The target was a family IB HAD hydrolase from Candida/Metschnikowiaceae, and the binder was a 123-residue nanobody. The site was a largely helical surface, where aromatic and other nonpolar side chains lay next to a more polar patch. All structures and binding effects described here were computed rather than measured, and experiments might show something different.

Target sequence: MAQAARTARVVVMDWDETITKRDTTALVAQTAYRCKSGLTDFSHYTKIYMDAYNMYLAKWLERNNLEQEIEFQRGLKEVEMTLISAIERDGLFKGLTKGDLAESANAVEIQPGFVEFVKKIQNESPLYILSVNWSRTLIEAALQRAGVTGITVLANELEFHGNVSTGHFESDIDIRTGCDKIVELRKIKEKHGLAVIYVGDSSGDVLPIIEADTGVVIEGGRATKYIEALGYTVDNVENKTGIVPGIYGASWKQLLHLW

Starting nanobody: QLQLQESGPGLVKPSETLSLTCTVSGGSISDEDDVSSWIRQPPGKGLEWIGHISDEESPSYNPSLENRVTISVDTSKNQFSLKLSSVTAADTAVYYCARPSPFSFMSDLNDYRGQGTLVTVSS

Co-folded model of the target and the binder:
Amino acid sequence: MAQAARTARVVVMDWDETITKRDTTALVAQTAYRCKSGLTDFSHYTKIYMDAYNMYLAKWLERNNLEQEIEFQRGLKEVEMTLISAIERDGLFKGLTKGDLAESANAVEIQPGFVEFVKKIQNESPLYILSVNWSRTLIEAALQRAGVTGITVLANELEFHGNVSTGHFESDIDIRTGCDKIVELRKIKEKHGLAVIYVGDSSGDVLPIIEADTGVVIEGGRATKYIEALGYTVDNVENKTGIVPGIYGASWKQLLHLW
Amino acid sequence: QLQLQESGPGLVKPSETLSLTCTVSGGSISDEDDVSSWIRQPPGKGLEWIGHISDEESPSYNPSLENRVTISVDTSKNQFSLKLSSVTAADTAVYYCARPSPFSFMSDLNDYRGQGTLVTVSS
């Protein structure tokens, strides 16, 4: 086997629908409605986002190359921040505690093979989660419940004074788009000086998947069609004997087997 | 297991009104958190958003189409519809209805679409 010949590598992973079976940003939002009363219905925020996103998308009839995808993701930040500003203005998350968010982690379901993969590699490779999710607290609580340690979590977070949310997001980290993800990915690569593997699932992962030395679209992920529309090939791992440079589709179980 | 089915004429004459219906099964169209959308894909081009509507809000339309488009909901039939007036050959496309997840705040918003129906505008 090639285990003694493995090159040291950094693994950077998306969270929602990559590590988790379902989107967990909804769990962050739902925490407010479980813990507080008298709130504006969440459909108000959904419409704000849908209106902004679709108006932005209407300007984009063609998105066929990497430069266009970068421009799309760069401009998308204003769309994302329209929603975030509305949430902050209304104080939707004001008054929630870290414990309230950690409790919502009980509903998180982890993809098969992920925990086993981490346990195999965590002593050989630095591990990062890089996520646009709204709660680092929720992510860390879910990892703890799964018995997973040793992963650095880069995600947005609510601002807390003591244990209580101010209703704002922290200003020190701001990961909203694929462009924000490649900025963080480059910092990780520079910090370690190692080849980087990025694992993701959706169009927000297109840029970091292409940027990484090895990009992986997790099985069932929607990113494949966007990557191929930009002129890249997403290979399968069926005939591979190890993890090498390129872009691939794979499950966590397949990655574990190939490591 | 939400299912979306587009229905309507596949051929429409220029200057007439294109009319399509999306029938929803496996779920309720009147869920206050869900948004009902129409999108299209002209031959050889990417997806183009037409508009969307929810039960709680006025419809929103693509500015390039807004003077010709009406989207409406019939909750009693679990259906929503599209009317696009004064069509030309440029309106030939595969038309999809979609119901994006209300909590999907990144990217793949319009991937929750139906099978699509080709509408050809031909003299």

Residues are numbered sequentially along each chain, without an antibody numbering scheme. In the starting design, the first lead, CDR3 lay against target F42, Y49, M50 and Y53 and reached the polar patch at target S203, R222 and Y226. CDR2 and the framework met target D51, N54 and M55.

The L109P mutation was predicted to enhance engagement with the target, and this mutant became the current lead. In CDR3, leucine had rested on target M50 and Y53; proline kept both and added Y49. Binder D108 also gained a hydrogen bond to target Y53, while framework E48 left target L61. A compact nonpolar residue may have let the loop sit closer to the helix.

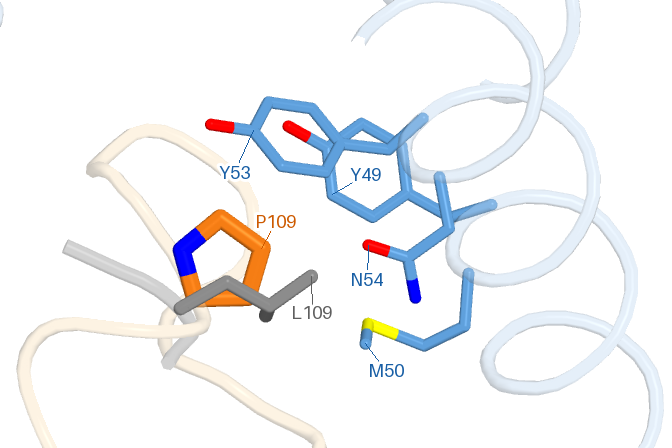
L109P beside target Y49, M50 and Y53, with the old side chain in gray, the new one in orange and target residues in blue. Here and below, any dashes link polar atoms that lie close in one sampled model; a bond that most other predictions lack is treated as absent in the text.

The modelled outcome of F105H+S107D was essentially no change, so the current lead stayed. In CDR3, histidine retained phenylalanine's contacts with target Y49 and W134 but exchanged F42 and L83 for E80. Binder S107 had only grazed the target, whereas aspartate hydrogen-bonded to target S202 and approached the acidic E17 and D201. Charge repulsion may have offset the new bond.

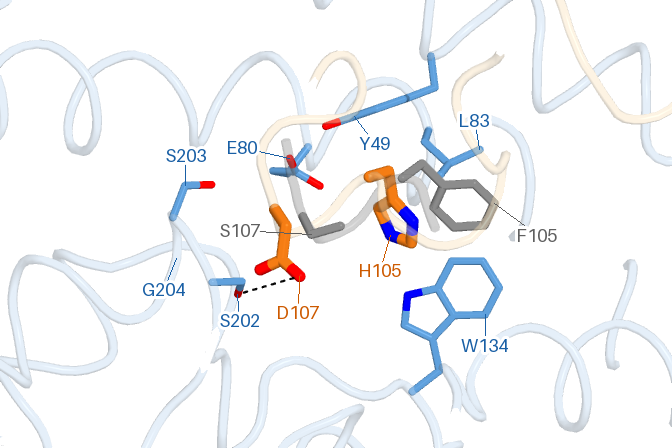
F105H+S107D with target Y49, E80, W134 and S202.

S60D+D108S underperformed the current lead by a wide margin in the predictions and was dropped. In CDR2, the new aspartate formed a salt bridge with target K47 but sat near the like charge of target D51, which serine had merely brushed. In CDR3, position 108 traded hydrogen bonds to target Y53 and Y226 for one to S203, and binder F105 lost target W134. Either mutation could have caused the loss.

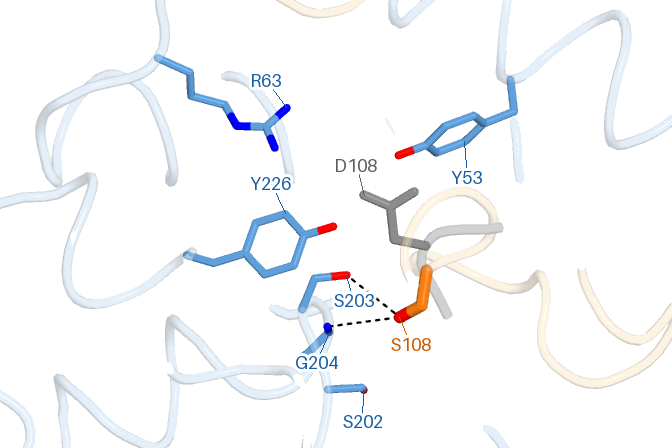
D108S with target Y53, S203 and Y226.

With D108S+N110Y introduced, predicted affinity rose, and both mutations were carried forward. Asparagine at CDR3 position 110 had hardly reached the target, but tyrosine lay against target M50, Y53 and L57 and hydrogen-bonded to N54. Binder S108 kept a hydrogen bond to target Y53 and used its backbone to bond to S203. Binder D111 also gained bonds to target S203 while losing its salt bridge to R222. Covering the helix with a large ring plausibly helped, although this pair alone could not assign the credit.

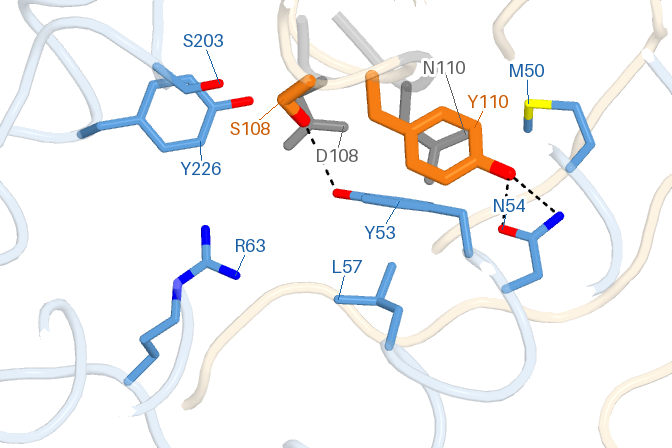
D108S+N110Y with target M50, Y53, N54, L57 and S203.

Computed binding strength for E32K+S108D seemed level with the current lead, which was retained. In CDR1, lysine turned a like-charge approach to target D41 into a salt bridge. The restored aspartate at 108 kept serine's bonds to target Y53 and S203 and added a salt bridge to target R63. Exposed salt bridges often contribute little, and new like-charge pairings, binder D33 with target D41 and binder R113 with target K225, may have cancelled any gain.

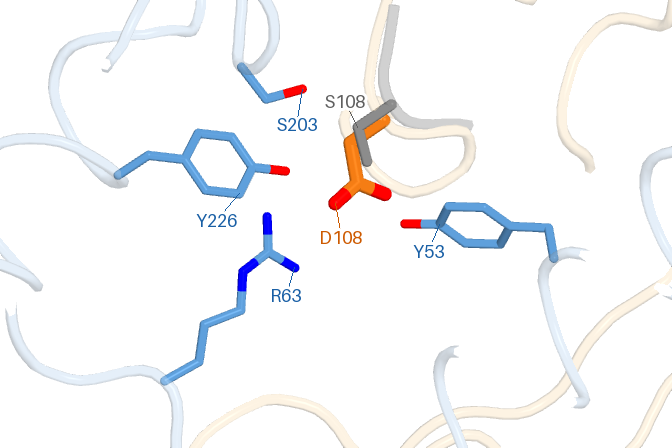
S108D with target Y53, R63 and S203.

E32I+Y110N was predicted to impair engagement severely and was set aside. Isoleucine removed the CDR1 charge near target D41 but found no lasting contact. Asparagine at 110 only skimmed the helix, giving up tyrosine's packing on target M50, Y53 and L57 and its hydrogen bond to N54. The missing ring looked the likelier cause, though the mutations were not separated.

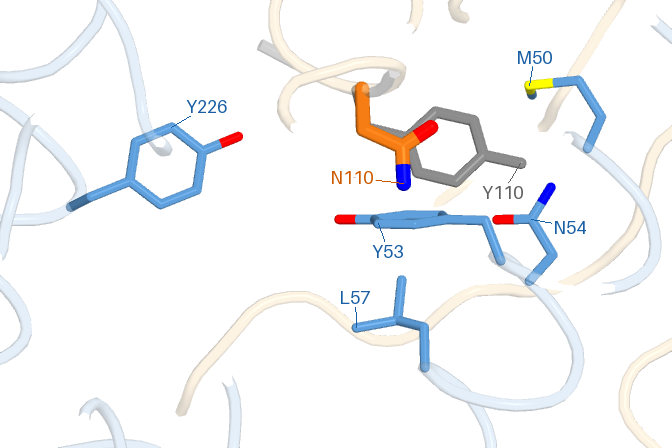
Y110N with target M50, Y53, N54 and L57.

For E57A+F105I, the computed outcome was about unchanged, and neither mutation was kept. Binder E57 in CDR2 had made only glancing contact with target K47, and alanine made no steady contact. Isoleucine at 105 stayed on target Y49 and picked up M50, but lost L83, W134 and the backbone hydrogen bond to Y49. Together with the histidine mutant, this suggested that position 105 did not specifically need phenylalanine.

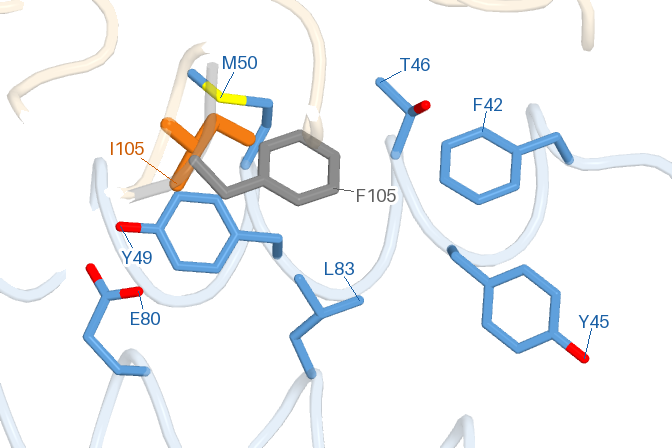
F105I with target Y49, M50 and L83.

Assessed alone, Y110T fell far short of the current lead in the predictions and was discarded. Threonine hydrogen-bonded to target Y226 but replaced none of tyrosine's contacts with target M50, Y53, N54 and L57. Binder F105 also lost target W134, and binder S108 lost its backbone bond to target S203. This single mutation isolated the value of Y110, and a small polar side chain was probably too short to cover the same surface.

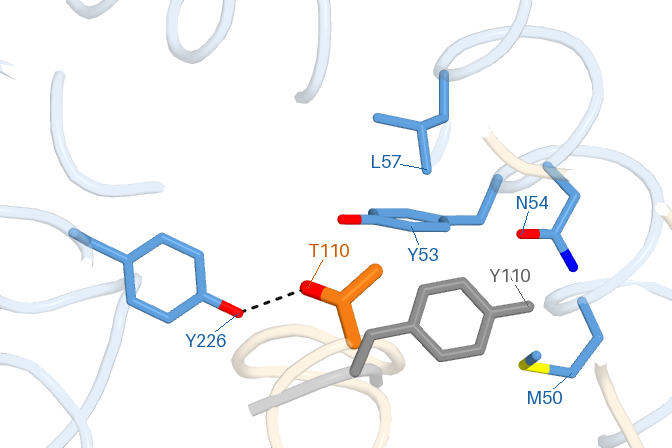
Y110T with target M50, Y53, L57 and Y226.

With P109L+Y110K introduced, predicted affinity fell sharply, and the current lead stood. Binder P109 and Y110 had together covered target M50, Y53 and L57. The mutant could not be placed reliably on the target, so there were no new contacts to interpret. The loss was consistent with the earlier preferences for proline over leucine at 109 and for tyrosine at 110.

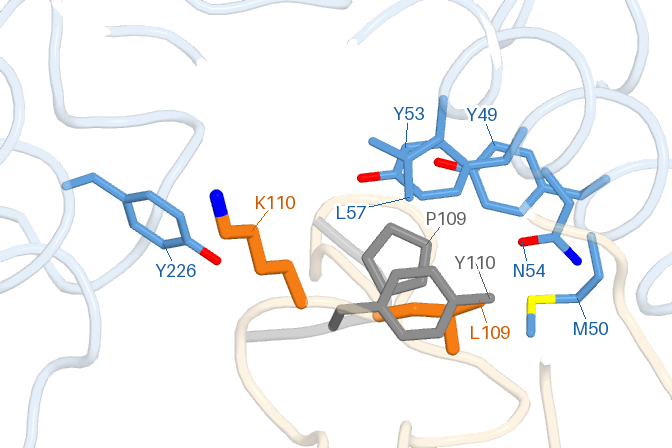
P109L+Y110K with target Y49, M50, Y53 and L57.

Modelled binding strength for P102H+P109V was similar to that of the current lead, so the pair was not adopted. Proline at CDR3 position 102 had rested on target F42 and T46, whereas histidine only brushed A26. Valine at 109 held target M50 and Y53 and also reached Y49, and binder M106 and S107 gained backbone hydrogen bonds. Compact nonpolar shape may therefore have mattered more at 109 than the proline ring itself.

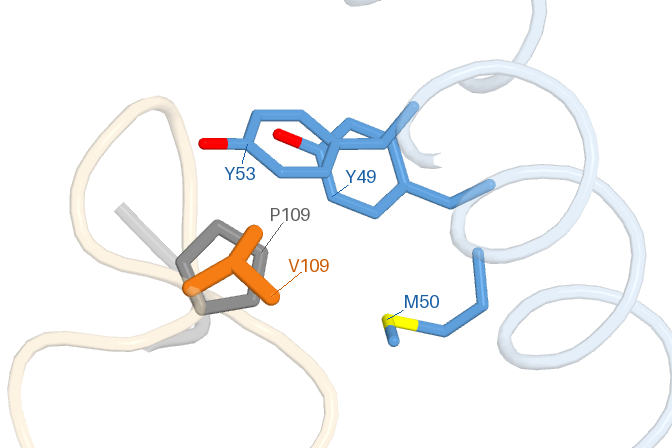
P109V with target Y49, M50 and Y53.

P102L+F103Y was predicted to enhance engagement, and this mutant became the current lead. Leucine kept proline's contacts with target F42 and T46, extended to Y45, Y49 and L83, and made a backbone hydrogen bond to T46. Next to it in CDR3, tyrosine stayed on target A26 and F42 while exchanging T25 and A29 for Q30. Binder M106 took up target T25. Leucine appeared to fill a nonpolar pocket partly occupied before by binder F105, but its contribution was not separated from that of Y103.

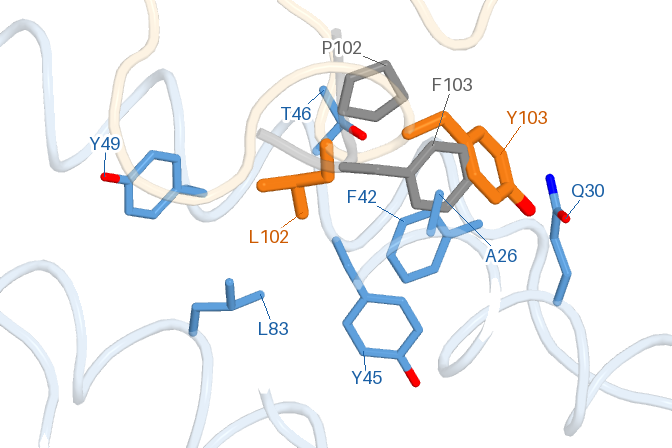
P102L+F103Y with target A26, Q30, F42, Y45, Y49 and L83.

The computed outcome of S60D+F105P was a loss, and the pair was rejected. Binder S60 had no steady target contact, while aspartate again paired with target K47 at the price of approaching D51. Binder F105 by now only grazed target D23, whereas proline lay on target T46, Y49 and M50 in a shifted pose. Binder V35 lost target M50, and framework K45 lost its salt bridge to target E62. The rearrangement may have cost more than the new contacts returned.

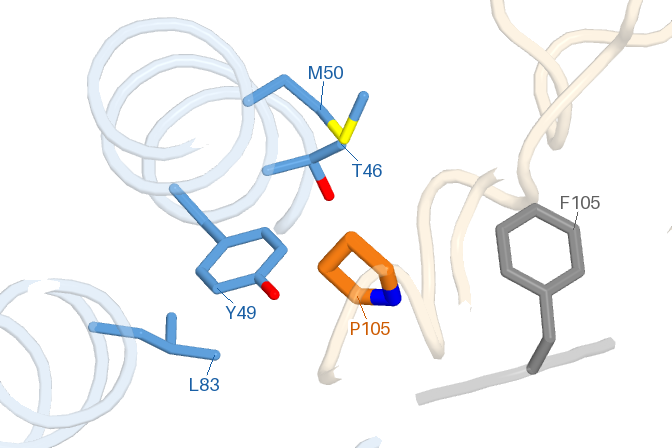
F105P with target T46, Y49 and M50, the old binder overlaid on the new pose.

D33N+D111V greatly underperformed the current lead in the predictions and was not kept. In CDR1, D33 had hydrogen-bonded to the backbone of target S43, while asparagine scarcely reached T46. In CDR3, D111 had hydrogen-bonded to target S203 and Y226 and lain against R222 and Y226. Valine, whose side chain cannot form such bonds, held no steady contact, and binder Y112 also lost its bond to target E17. Disruption of this polar network probably mattered most, though D33N could have contributed.

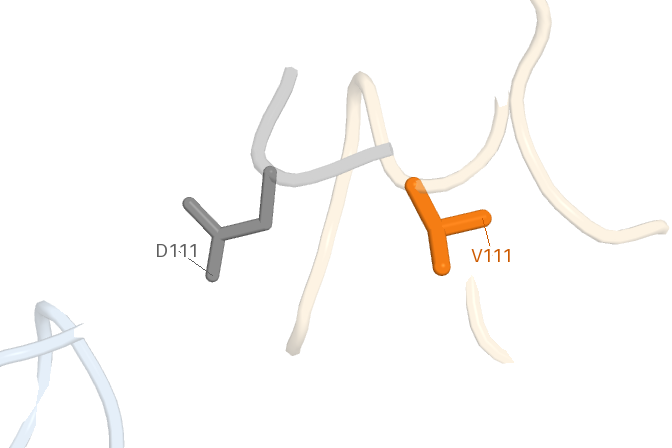
D111V, with the old binder overlaid on the new pose.

With F105P introduced alone, predicted affinity fell, leaving the current lead in place. Phenylalanine's faint contact with target D23 disappeared, proline made no stable replacement, and binder Y110 stopped packing against target N54. These small changes did not fully explain the result. Proline restricts the backbone and removes its amide hydrogen, which may have distorted CDR3. F105P could thus have accounted for the loss in S60D+F105P without any penalty from S60D.

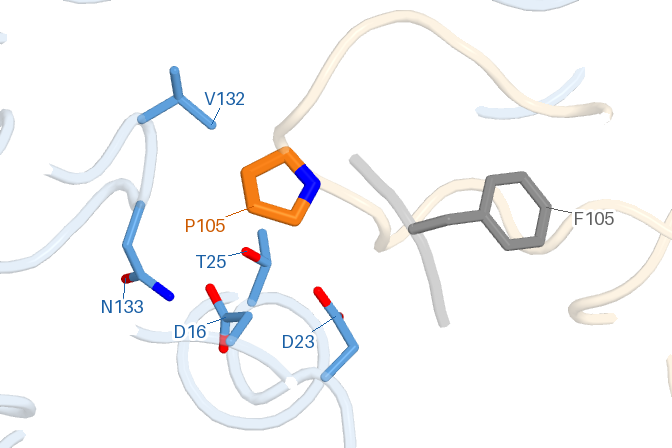
F105P with target D16, D23, T25, V132 and N133, the old binder overlaid on the new pose.

The best design overall carried P102L+F103Y+D108S+L109P+N110Y. It was predicted to bind far better than the starting nanobody, and its interface was modelled with confidence.

Final nanobody: QLQLQESGPGLVKPSETLSLTCTVSGGSISDEDDVSSWIRQPPGKGLEWIGHISDEESPSYNPSLENRVTISVDTSKNQFSLKLSSVTAADTAVYYCARPSLYSFMSSPYDYRGQGTLVTVSS

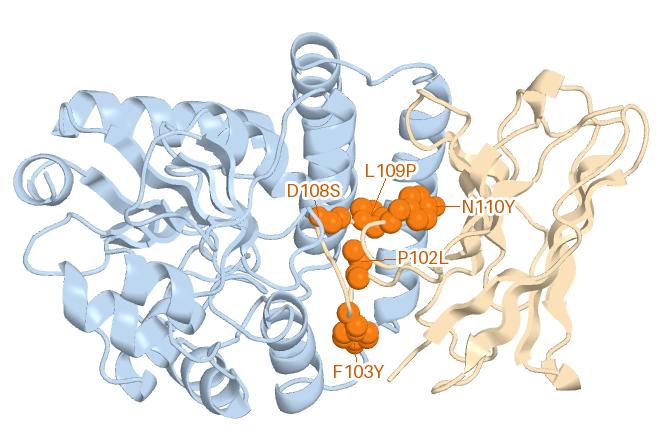
The whole final complex, with the target in pale blue, the binder in pale orange and side chains that differ from the start as orange spheres.

The predictions favored a CDR3 that covered the target's nonpolar helical surface while holding its polar patch. The clearest preferences were for tyrosine at binder position 110, against target Y53, N54 and L57, and for a compact nonpolar residue at 109, against target Y49, M50 and Y53. Binder L102 and Y103 were favored as a pair around target F42. Aspartate at 111 appeared worth keeping for its hydrogen bonds to target S203 and Y226, though it was only replaced together with binder D33. Binder W49 and H52 supported the interface near target N54 but were never varied.

Binder position 108 appeared to accept serine or aspartate once Y110 was present, and 105 tolerated histidine or isoleucine in paired mutants of earlier leads. Mutants that added salt bridges from position 32 or 60 brought no predicted gain. The predictions argued against proline at 105, against replacing Y110 with a small polar or charged residue, and against removing the aspartates at 33 and 111 together.